Biochemist: The site on Nucleoredoxin 2 from Octopus vulgaris is awkward: a tryptophan and neighbouring prolines offer flat, greasy surface, while arginines and glutamines close by demand charge or hydrogen bonding. How does a 64-residue minibinder satisfy both? Here are the two chains.
Target, Nucleoredoxin 2: MSNSQYKNYLSLARINAFHFEKFRRQSVMADIFRGHSVFRGESKVDVDSALKNKIVGIYFSASWCPPCRQFTLRLKEIYEELEGDEFEVVFLPFDHSKEDAMTYYKCNQGNWLYMEYGESLIDDLRKKFDVAGIPKLIILNKKSEVITKNGREDLQEHEAAVLKKWKENKEMKQIKGK
Starting binder: MLKEFLEYAQEFDDYAMSVMPEGWYYNLDEDEIVFPKDVSEENKEKVKEMDKEHKRLLREVAEQ

Predicted starting complex, target first:
Amino acid sequence: MSNSQYKNYLSLARINAFHFEKFRRQSVMADIFRGHSVFRGESKVDVDSALKNKIVGIYFSASWCPPCRQFTLRLKEIYEELEGDEFEVVFLPFDHSKEDAMTYYKCNQGNWLYMEYGESLIDDLRKKFDVAGIPKLIILNKKSEVITKNGREDLQEHEAAVLKKWKENKEMKQIKGK
Amino acid sequence: MLKEFLEYAQEFDDYAMSVMPEGWYYNLDEDEIVFPKDVSEENKEKVKEMDKEHKRLLREVAEQ
Repeated sequence: MSNSQYKNYLSLARINAFHFEKFRRQSVMADIFRGHSVFRGESKVDVDSALKNKIVGIYFSASWCPPCRQFTLRLKEIYEELEGDEFEVVFLPFDHSKEDAMTYYKCNQGNWLYMEYGESLIDDLRKKFDVAGIPKLIILNKKSEVITKNGREDLQEHEAAVLKKWKENKEMKQIKGK
Repeated sequence: MLKEFLEYAQEFDDYAMSVMPEGWYYNLDEDEIVFPKDVSEENKEKVKEMDKEHKRLLREVAEQ
């Protein structure tokens, strides 16, 4: 094996190790949103920093949806009670325009994160989580694993105490009849 | 924003908050409200009627 071939082998081994590390990181929370813009208020955020070490609620909602408006009030109350804890929300709008989505966010929601109206990832995540109806709150742990697709039900039943259960990173069984 | 729409939406939300249990939702594929089992037929019919008018007013706003 020539010295040049040996150096090529080592270079390829380093490339493969880099790809393996990158693939493993694709299960991290920031990987879900990687390449897409996420905002808080008027500011684009660094998703890796904003979601690091957080339990994350992926919130599918729309202002035209009456049950969504009702649940948003409750989610906002709990979010504000938990402010400073390791819980964050990302709003994925199903509104009919950017203006409607932004009015809904500014006027009715907490100061959490959102994706801009029309982002292709919104529909991709709807399919990924099999979201047939709204409001829907998907709860992810710090490793981007789904804790429950029934975060709305959990929050309504347990209120602020639910965060402690979600932080334990235990799979919560869907509570029948609630 | 159409003042008529906003006033009706508030009336609808107030009514729904008084009669709807938690757990009602909107089915995206069928474009309709889904009711929990413990909602009376009278309340279901009123909510459906209000939702129909609510959607009508919303379409008028979107066309403005």

Structural biologist: One caution first: the complexes are computer models, and every verdict on binding is computed from them, not measured. At the start, the binder's F12 and W24 lie against the target's prolines, its L28 sits among W64, F94 and I134, and its D13 forms a salt bridge with the target's R69. Each variant changes the running best, and its swaps are kept only if the modelled interface improves.

Biochemist: Take F12W in helix 1, G23D in the loop after it, and Y26R in strand 1. What does this variant do?

Structural biologist: The modelled interface deteriorates badly, so the start stands. F12 touches the target's P66, but W12 has no steady contact. D23 still brushes R152 but loses G23's light touch on Q156. R26 keeps Y26's contact with W64 and its backbone hydrogen bond to I134, and adds C65. Arginine's charge may suit the greasy W64 poorly, though three swaps share the blame.

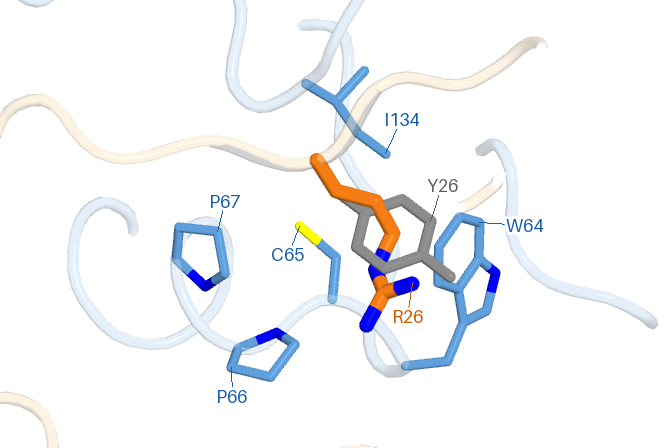
Close-up of Y26R, with the old side chain gray, the new one orange and the target's W64, C65, P66, P67 and I134 blue. These views use one predicted model apiece and draw its polar contacts as dashes; only those that persist from model to model count as bonds in the text.

Biochemist: From the same start, A9S and F12H fall in helix 1 and L28Q in a loop. How does that combination fare?

Structural biologist: Again the modelled interface deteriorates badly, and nothing is kept. The model finds no reliable placement, so there are no new contacts to read. At stake are A9's light touch on the target's R69, F12's contact with P66, and L28's contacts with W64, F94, R126, A132 and I134. Polar glutamine is probably a poor match for that largely nonpolar group.

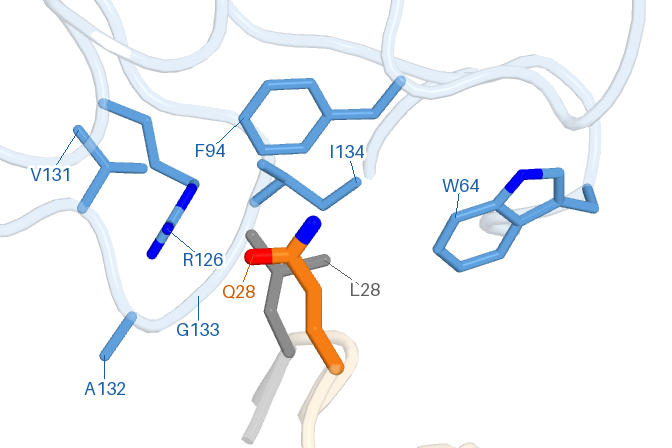
Close-up of L28Q beside the target's W64, F94, R126, V131, A132, G133 and I134.

Biochemist: Now four together: G23D, W24Y, Y25F and, in helix 2, H54F. Do the aromatic exchanges matter?

Structural biologist: This variant's modelled interface deteriorates, though less severely, and the start remains the running best. W24 touches the target's P66 and P67 and hydrogen-bonds to Q70; Y24 keeps only P67, plus the backbone hydrogen bond to R152. F25 still touches G133. F54 stays on W64 but loses P66, and meets R69 without H54's hydrogen bond. Tyrosine's smaller ring probably covers less of the prolines than tryptophan's.

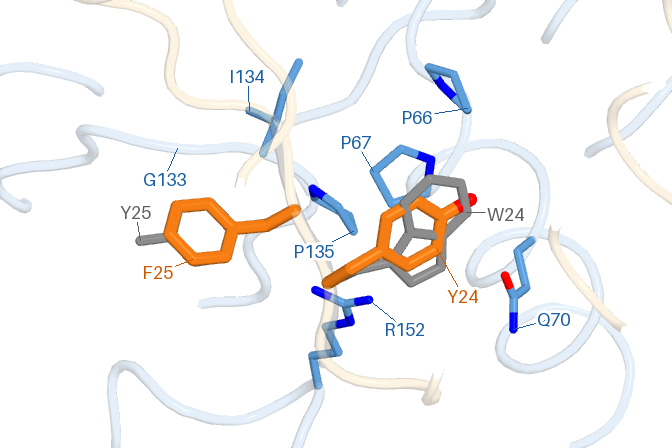
Close-up of W24Y and Y25F beside the target's P66, P67, Q70, G133, I134, P135 and R152.

Biochemist: What about Y25W and N27Y in strand 1, L28V in the loop, and L58W in helix 2?

Structural biologist: A severe deterioration in the modelled interface; all four are dropped. With no dependable pose, the new contacts are unknown. In the start, Y25 touches the target's G133, N27 brushes A132 and G133, L28 fills its pocket, and L58 rests on W64. Tryptophan is much bulkier than leucine, so crowding at 58 is possible, but the model can't show it.

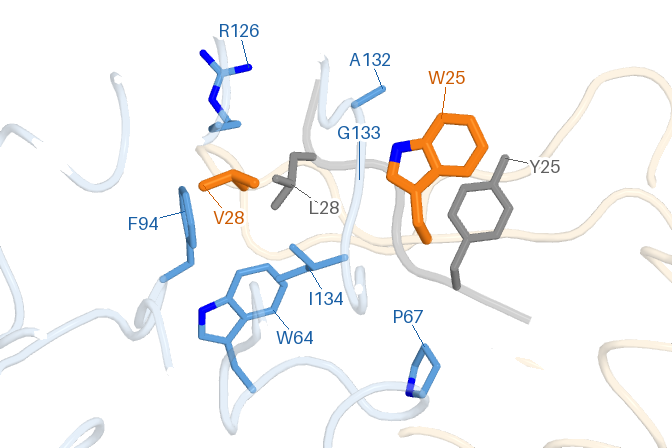
Close-up of L28V and Y25W beside the target's W64, P67, F94, R126, A132, G133 and I134.

Biochemist: Next, F12Q, G23E and H54I, still on the start. Two positions trade ring for no ring, and one gains a negative charge.

Structural biologist: The modelled interface deteriorates, and the start is retained. Q12 loses F12's contact with the target's P66. E23 brushes R152 but no longer Q156. H54 touches W64 and P66 and hydrogen-bonds to R69, whereas I54 merely grazes R69. Isoleucine's side chain cannot hydrogen-bond, which probably contributes. The binder's L58 also loses W64, so the damage is spread out.

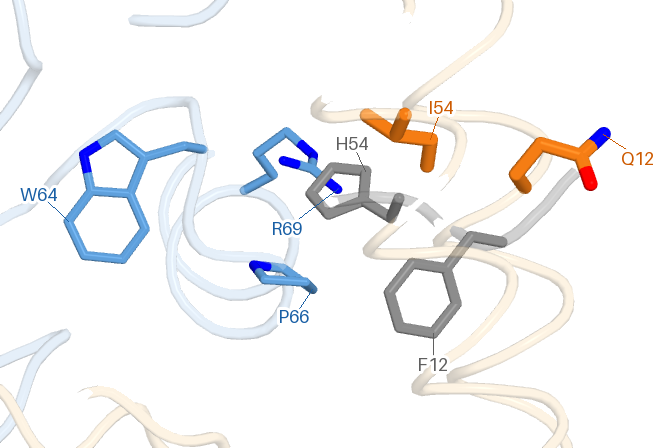
Close-up of H54I and F12Q beside the target's W64, P66 and R69.

Biochemist: And Y26L, L28Y, D51V and L58G? That mixes strand, loop and helix 2.

Structural biologist: Here the modelled interface deteriorates sharply, and no swap survives. The pose is too uncertain to give new contacts. Y26 and L58 both touch the target's W64 in the start, L28 sits in its pocket, and D51 only skims P66. Glycine has no side chain to replace L58's contact, a likely loss, but the four effects can't be separated.

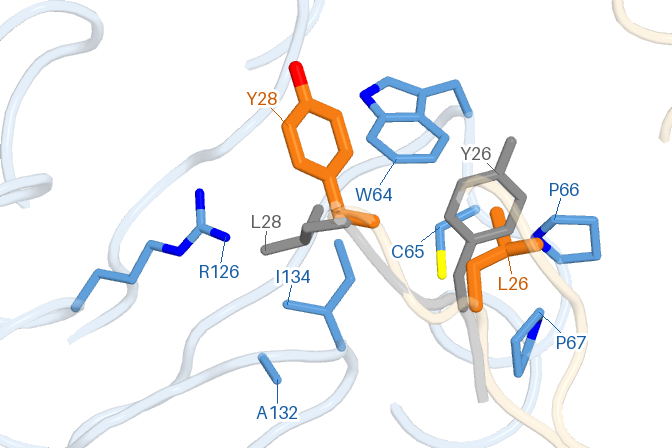
Close-up of L28Y and Y26L, with the variant laid onto the earlier design's pose, beside the target's W64, C65, P66, P67, R126, A132 and I134.

Biochemist: A smaller set: A16P in helix 1 and L28F in the loop. Can a ring replace leucine at 28?

Structural biologist: Not in this pairing: the modelled interface deteriorates, and the start holds. F28 keeps the target's F94, R126, A132 and I134, gains G133 and preserves the backbone hydrogen bond to A132, but loses W64. P16 gives up A16's faint touch on Q70. Elsewhere, the binder's D29 loses its salt bridge with R126, H54 loses P66, and L58 loses W64. Phenylalanine's extra bulk may disturb the fit around it.

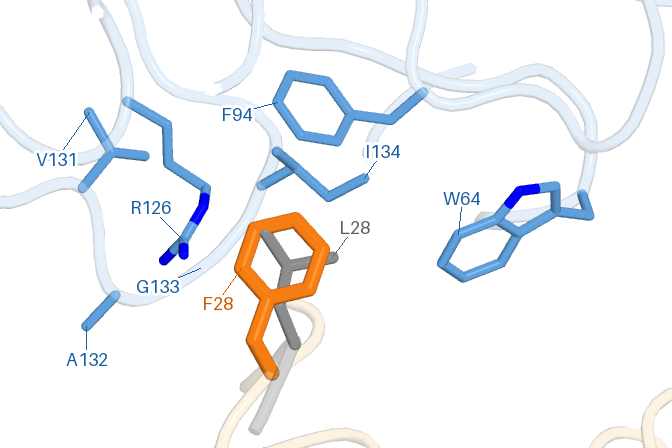
Close-up of L28F beside the target's W64, F94, R126, V131, A132, G133 and I134.

Biochemist: Then Y26I with L28Y, one ring removed and another added two positions along?

Structural biologist: The modelled interface deteriorates, so neither is adopted. I26 actually gains contacts, reaching the target's C65, P66 and P67 as well as W64, with its backbone hydrogen bond to I134 intact. Y28 keeps W64, F94 and R126 but loses its side-chain contacts with A132 and I134, and D29's salt bridge with R126 goes too. Tyrosine's larger, more polar side chain may fit leucine's place poorly.

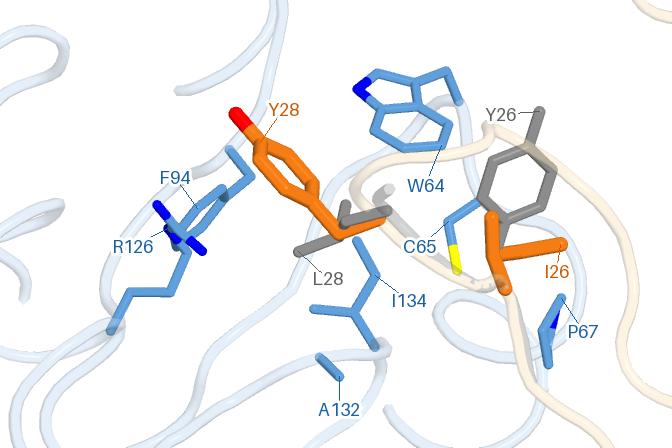
Close-up of Y26I and L28Y beside the target's W64, C65, P67, F94, R126, A132 and I134.

Biochemist: Consider F12M in helix 1 with E22K in the loop, which reverses a charge.

Structural biologist: Once more the modelled interface deteriorates, and the start stays. Yet both new side chains keep their partners: M12 touches the target's P66, and K22 touches Q156. The losses are at a distance, where L28 leaves W64 and H54 leaves P66. Methionine lacks phenylalanine's flat ring, which may count, but the direct contacts don't explain the result.

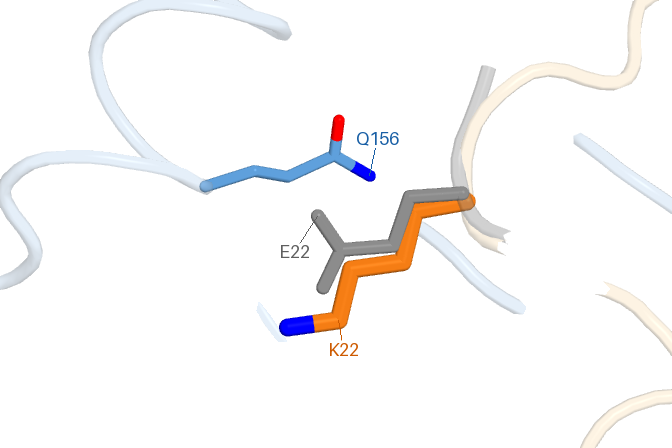
Close-up of E22K beside the target's Q156.

Biochemist: D29E lengthens an acid in the loop, and D51M replaces an acid in helix 2 with a long nonpolar chain. What follows?

Structural biologist: The modelled interface improves, and both swaps carry forward. E29 gives up D29's salt bridge with the target's R126 and only brushes A132. M51, by contrast, settles against P66, which D51 barely reached. A nonpolar side chain beside proline is a plausible gain, although the pair was not tested apart.

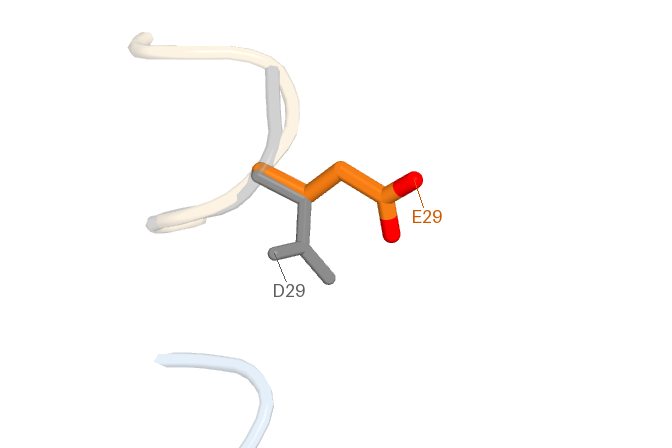
Close-up of D29E, with the old binder laid onto the new pose; no target residue is close enough to be drawn.

Biochemist: On this new running best, G23L puts a greasy side chain where there was none, and Y25F removes a hydroxyl. Outcome?

Structural biologist: The modelled interface deteriorates badly, and both are rejected. L23 makes more contact than G23 did, meeting the target's R152, E153 and Q156, while F25 still touches G133. But the binder's E22 loses Q156, and L28 loses G133. Leucine among charged and polar neighbours is a doubtful match, so added contact need not help.

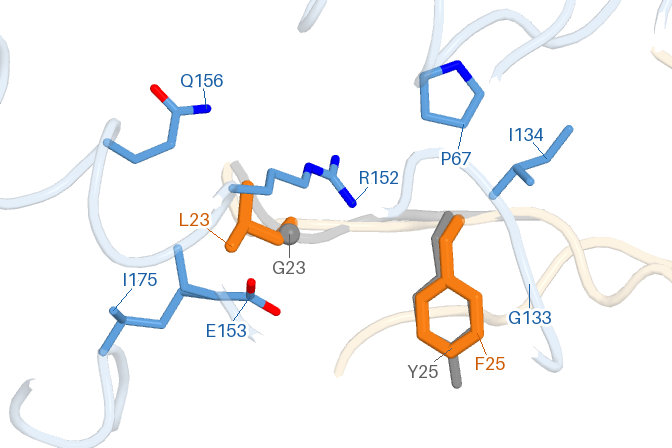
Close-up of Y25F and G23L beside the target's P67, G133, I134, R152, E153, Q156 and I175.

Biochemist: F5L and M17A lie in helix 1, and Y26W in strand 1. Does a bigger ring at 26 pay?

Structural biologist: Not in this company; the modelled interface deteriorates badly, and the running best is unchanged. W26 reproduces Y26's contact with the target's W64 and its backbone hydrogen bond to I134. Position 5 has no steady target contact either way. A17 only brushes Q70, which M17 held more firmly, presumably because alanine is shorter. H54 also loses W64, but these changes hardly account for so large a drop.

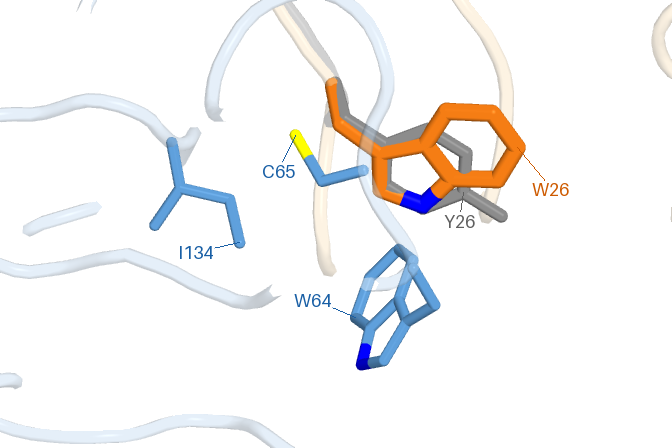
Close-up of Y26W beside the target's W64, C65 and I134.

Biochemist: Three swaps to larger or greasier residues: A9M in helix 1, I33L in strand 2, N43V in helix 2.

Structural biologist: The modelled interface improves, and all three are kept. M9 now lies against the target's R69, which A9 barely met, and L33 gains P67, where I33 had no steady contact. V43 touches nothing on the target, nor did N43. Methionine's greater length probably explains the new reach at 9, but the credit is shared.

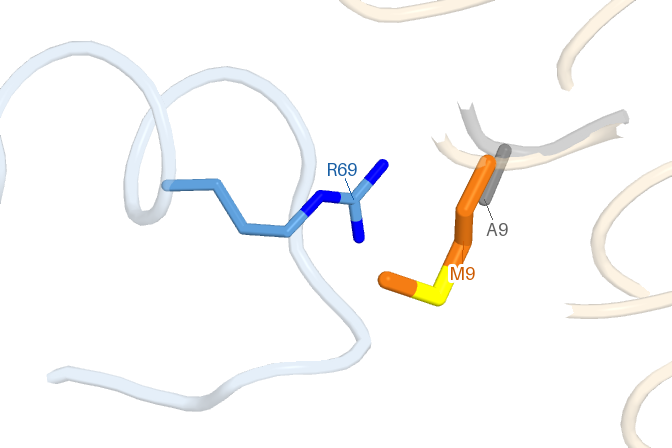
Close-up of A9M beside the target's R69.

Biochemist: With those in place, G23Q, W24M, Y25Q and L28F rewrite much of the strand and its flanks.

Structural biologist: The modelled interface deteriorates badly, and the running best stands. No trustworthy pose emerges. What is put at risk is W24's hold on the target's P66, P67, Q70 and R152, Y25's contact with G133, and L28's place among F94, A132 and I134. Losing tryptophan's broad aromatic surface is a likely cost, but not a proven one.

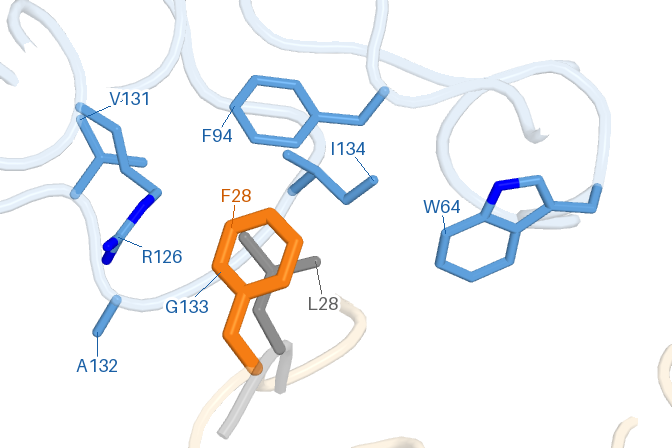
Close-up of L28F beside the target's W64, F94, R126, V131, A132, G133 and I134.

Biochemist: M1R, at the chain's start, comes with F5L, seen before in a losing set.

Structural biologist: This time the modelled interface improves, and both join the running best. So F5L need not be harmful. Neither residue has a steady target contact before or after. The visible shift is at the binder's H54, whose side chain now hydrogen-bonds to the backbone of the target's W64 and touches P66, though it no longer lies on W64's side chain. The contacts don't show how the swaps cause this.

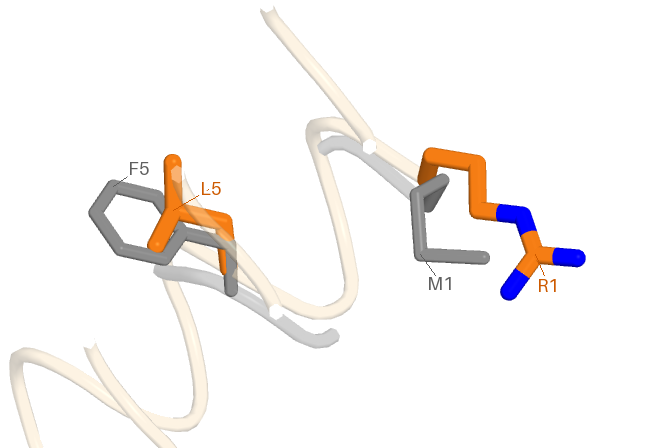
Close-up of M1R and F5L; no target residue is close enough to be drawn.

Biochemist: Now M17P and V19S, both towards the end of helix 1.

Structural biologist: The modelled interface deteriorates badly; neither is retained. P17 brushes the target's Q70 much as M17 did, and position 19 has no steady target contact in either form. Further off, H54 returns to W64's side chain but loses P66 and its hydrogen bond to W64's backbone. Serine is smaller and more polar than valine, which may unsettle the binder itself, but the contacts can't confirm that.

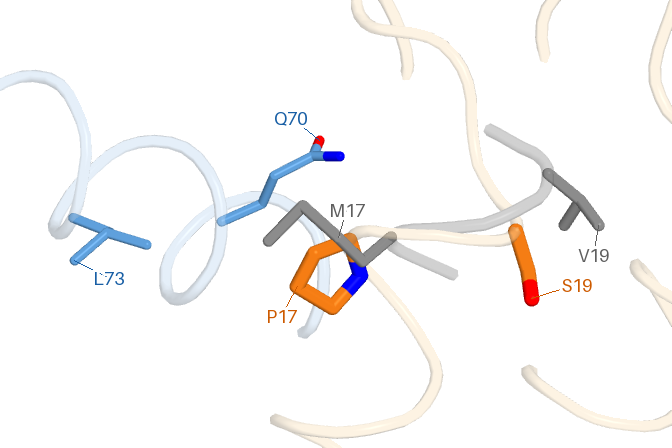
Close-up of M17P and V19S beside the target's Q70 and L73.

Biochemist: M17L keeps position 17 nonpolar, and E22K returns on this newer background. Any difference?

Structural biologist: Practically none: the modelled interface holds level, so the swaps are not carried forward. L17 touches the target's Q70 more firmly than M17 does, while K22 slackens from E22's contact with Q156 to a light brush with Q70 and Q156. A small gain and a small loss may simply cancel.

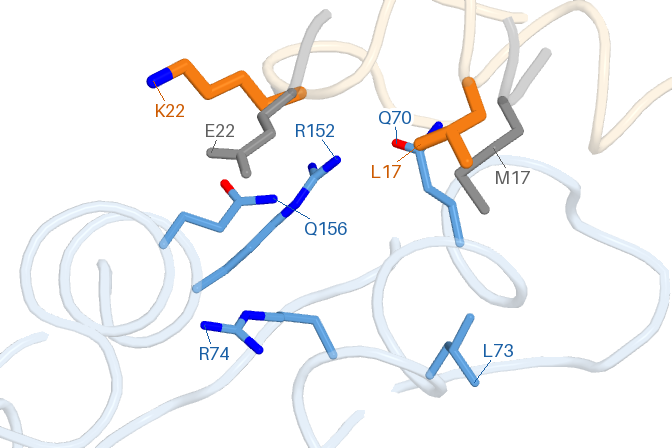
Close-up of E22K and M17L beside the target's Q70, L73, R74, R152 and Q156.

Biochemist: M17P also comes back, with M20L, P21G and H54Q. How does this foursome do?

Structural biologist: The modelled interface improves, and all four are adopted. P17 now rests on the target's Q70, and G21's backbone hydrogen-bonds to Q70. L20 loses M20's faint touch there. Q54 gives up P66 but keeps H54's hydrogen bonds to R69 and to W64's backbone, plausibly because glutamine is also polar. M17P is therefore not ruinous in itself, though no one swap earns the credit.

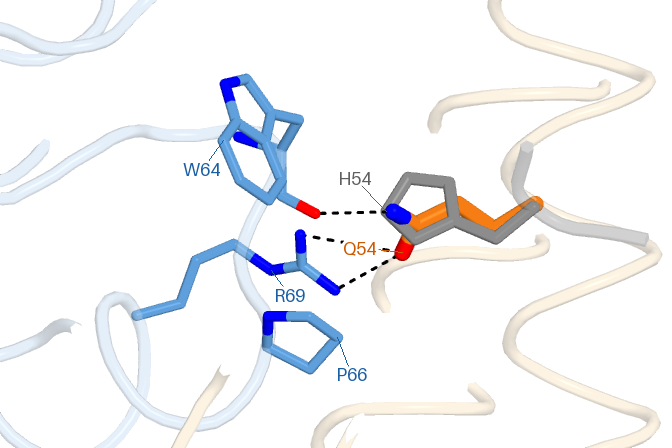
Close-up of H54Q beside the target's W64, P66 and R69.

Biochemist: So which design finishes on top?

Structural biologist: This latest one, whose modelled interface is far better than the start's.
Final binder: RLKELLEYMQEFDDYAPSVLGEGWYYNLEEDELVFPKDVSEEVKEKVKEMMKEQKRLLREVAEQ

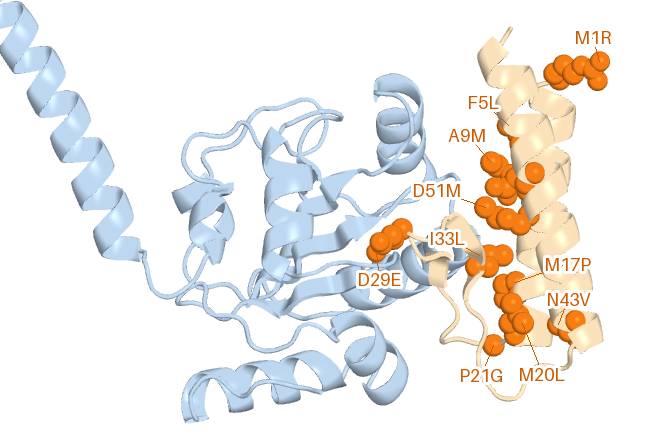
The whole final complex, with the target pale blue, the binder pale orange and the side chains that differ from the start shown as orange spheres.

Biochemist: What, then, does this target want from a binder?

Structural biologist: The predictions favor a greasy, well-fitted centre with polar contacts around it. Around the target's W64, P66 and P67, they favor aromatics at F12, W24 and Y26 and leucine at L58. L28 belongs beside F94, A132 and I134; glutamine, valine, tyrosine and phenylalanine there all appear in losing variants. Those replacements always had company, so the case for each original residue is strong but not isolated.

Biochemist: And around that centre?

Structural biologist: Longer nonpolar side chains look useful at M9, L33 and M51, against R69, P67 and P66. D13 keeps its salt bridge with R69 throughout and was never varied. Position 54 seems to want a side chain that can hydrogen-bond: glutamine sits in a winning set, phenylalanine and isoleucine in losing ones. G21's backbone adds a bond to Q70.

Biochemist: What should a designer avoid?

Structural biologist: Be wary of filling G23, since acids, leucine and glutamine there all feature in losing sets, and of reshaping Y25 or L28 along with their neighbours. Nor should contacts simply be tallied: L23 and I26 both gain some in variants that deteriorate. What the predictions favor is the right side chain in each place, and only experiment can say whether the binder really binds.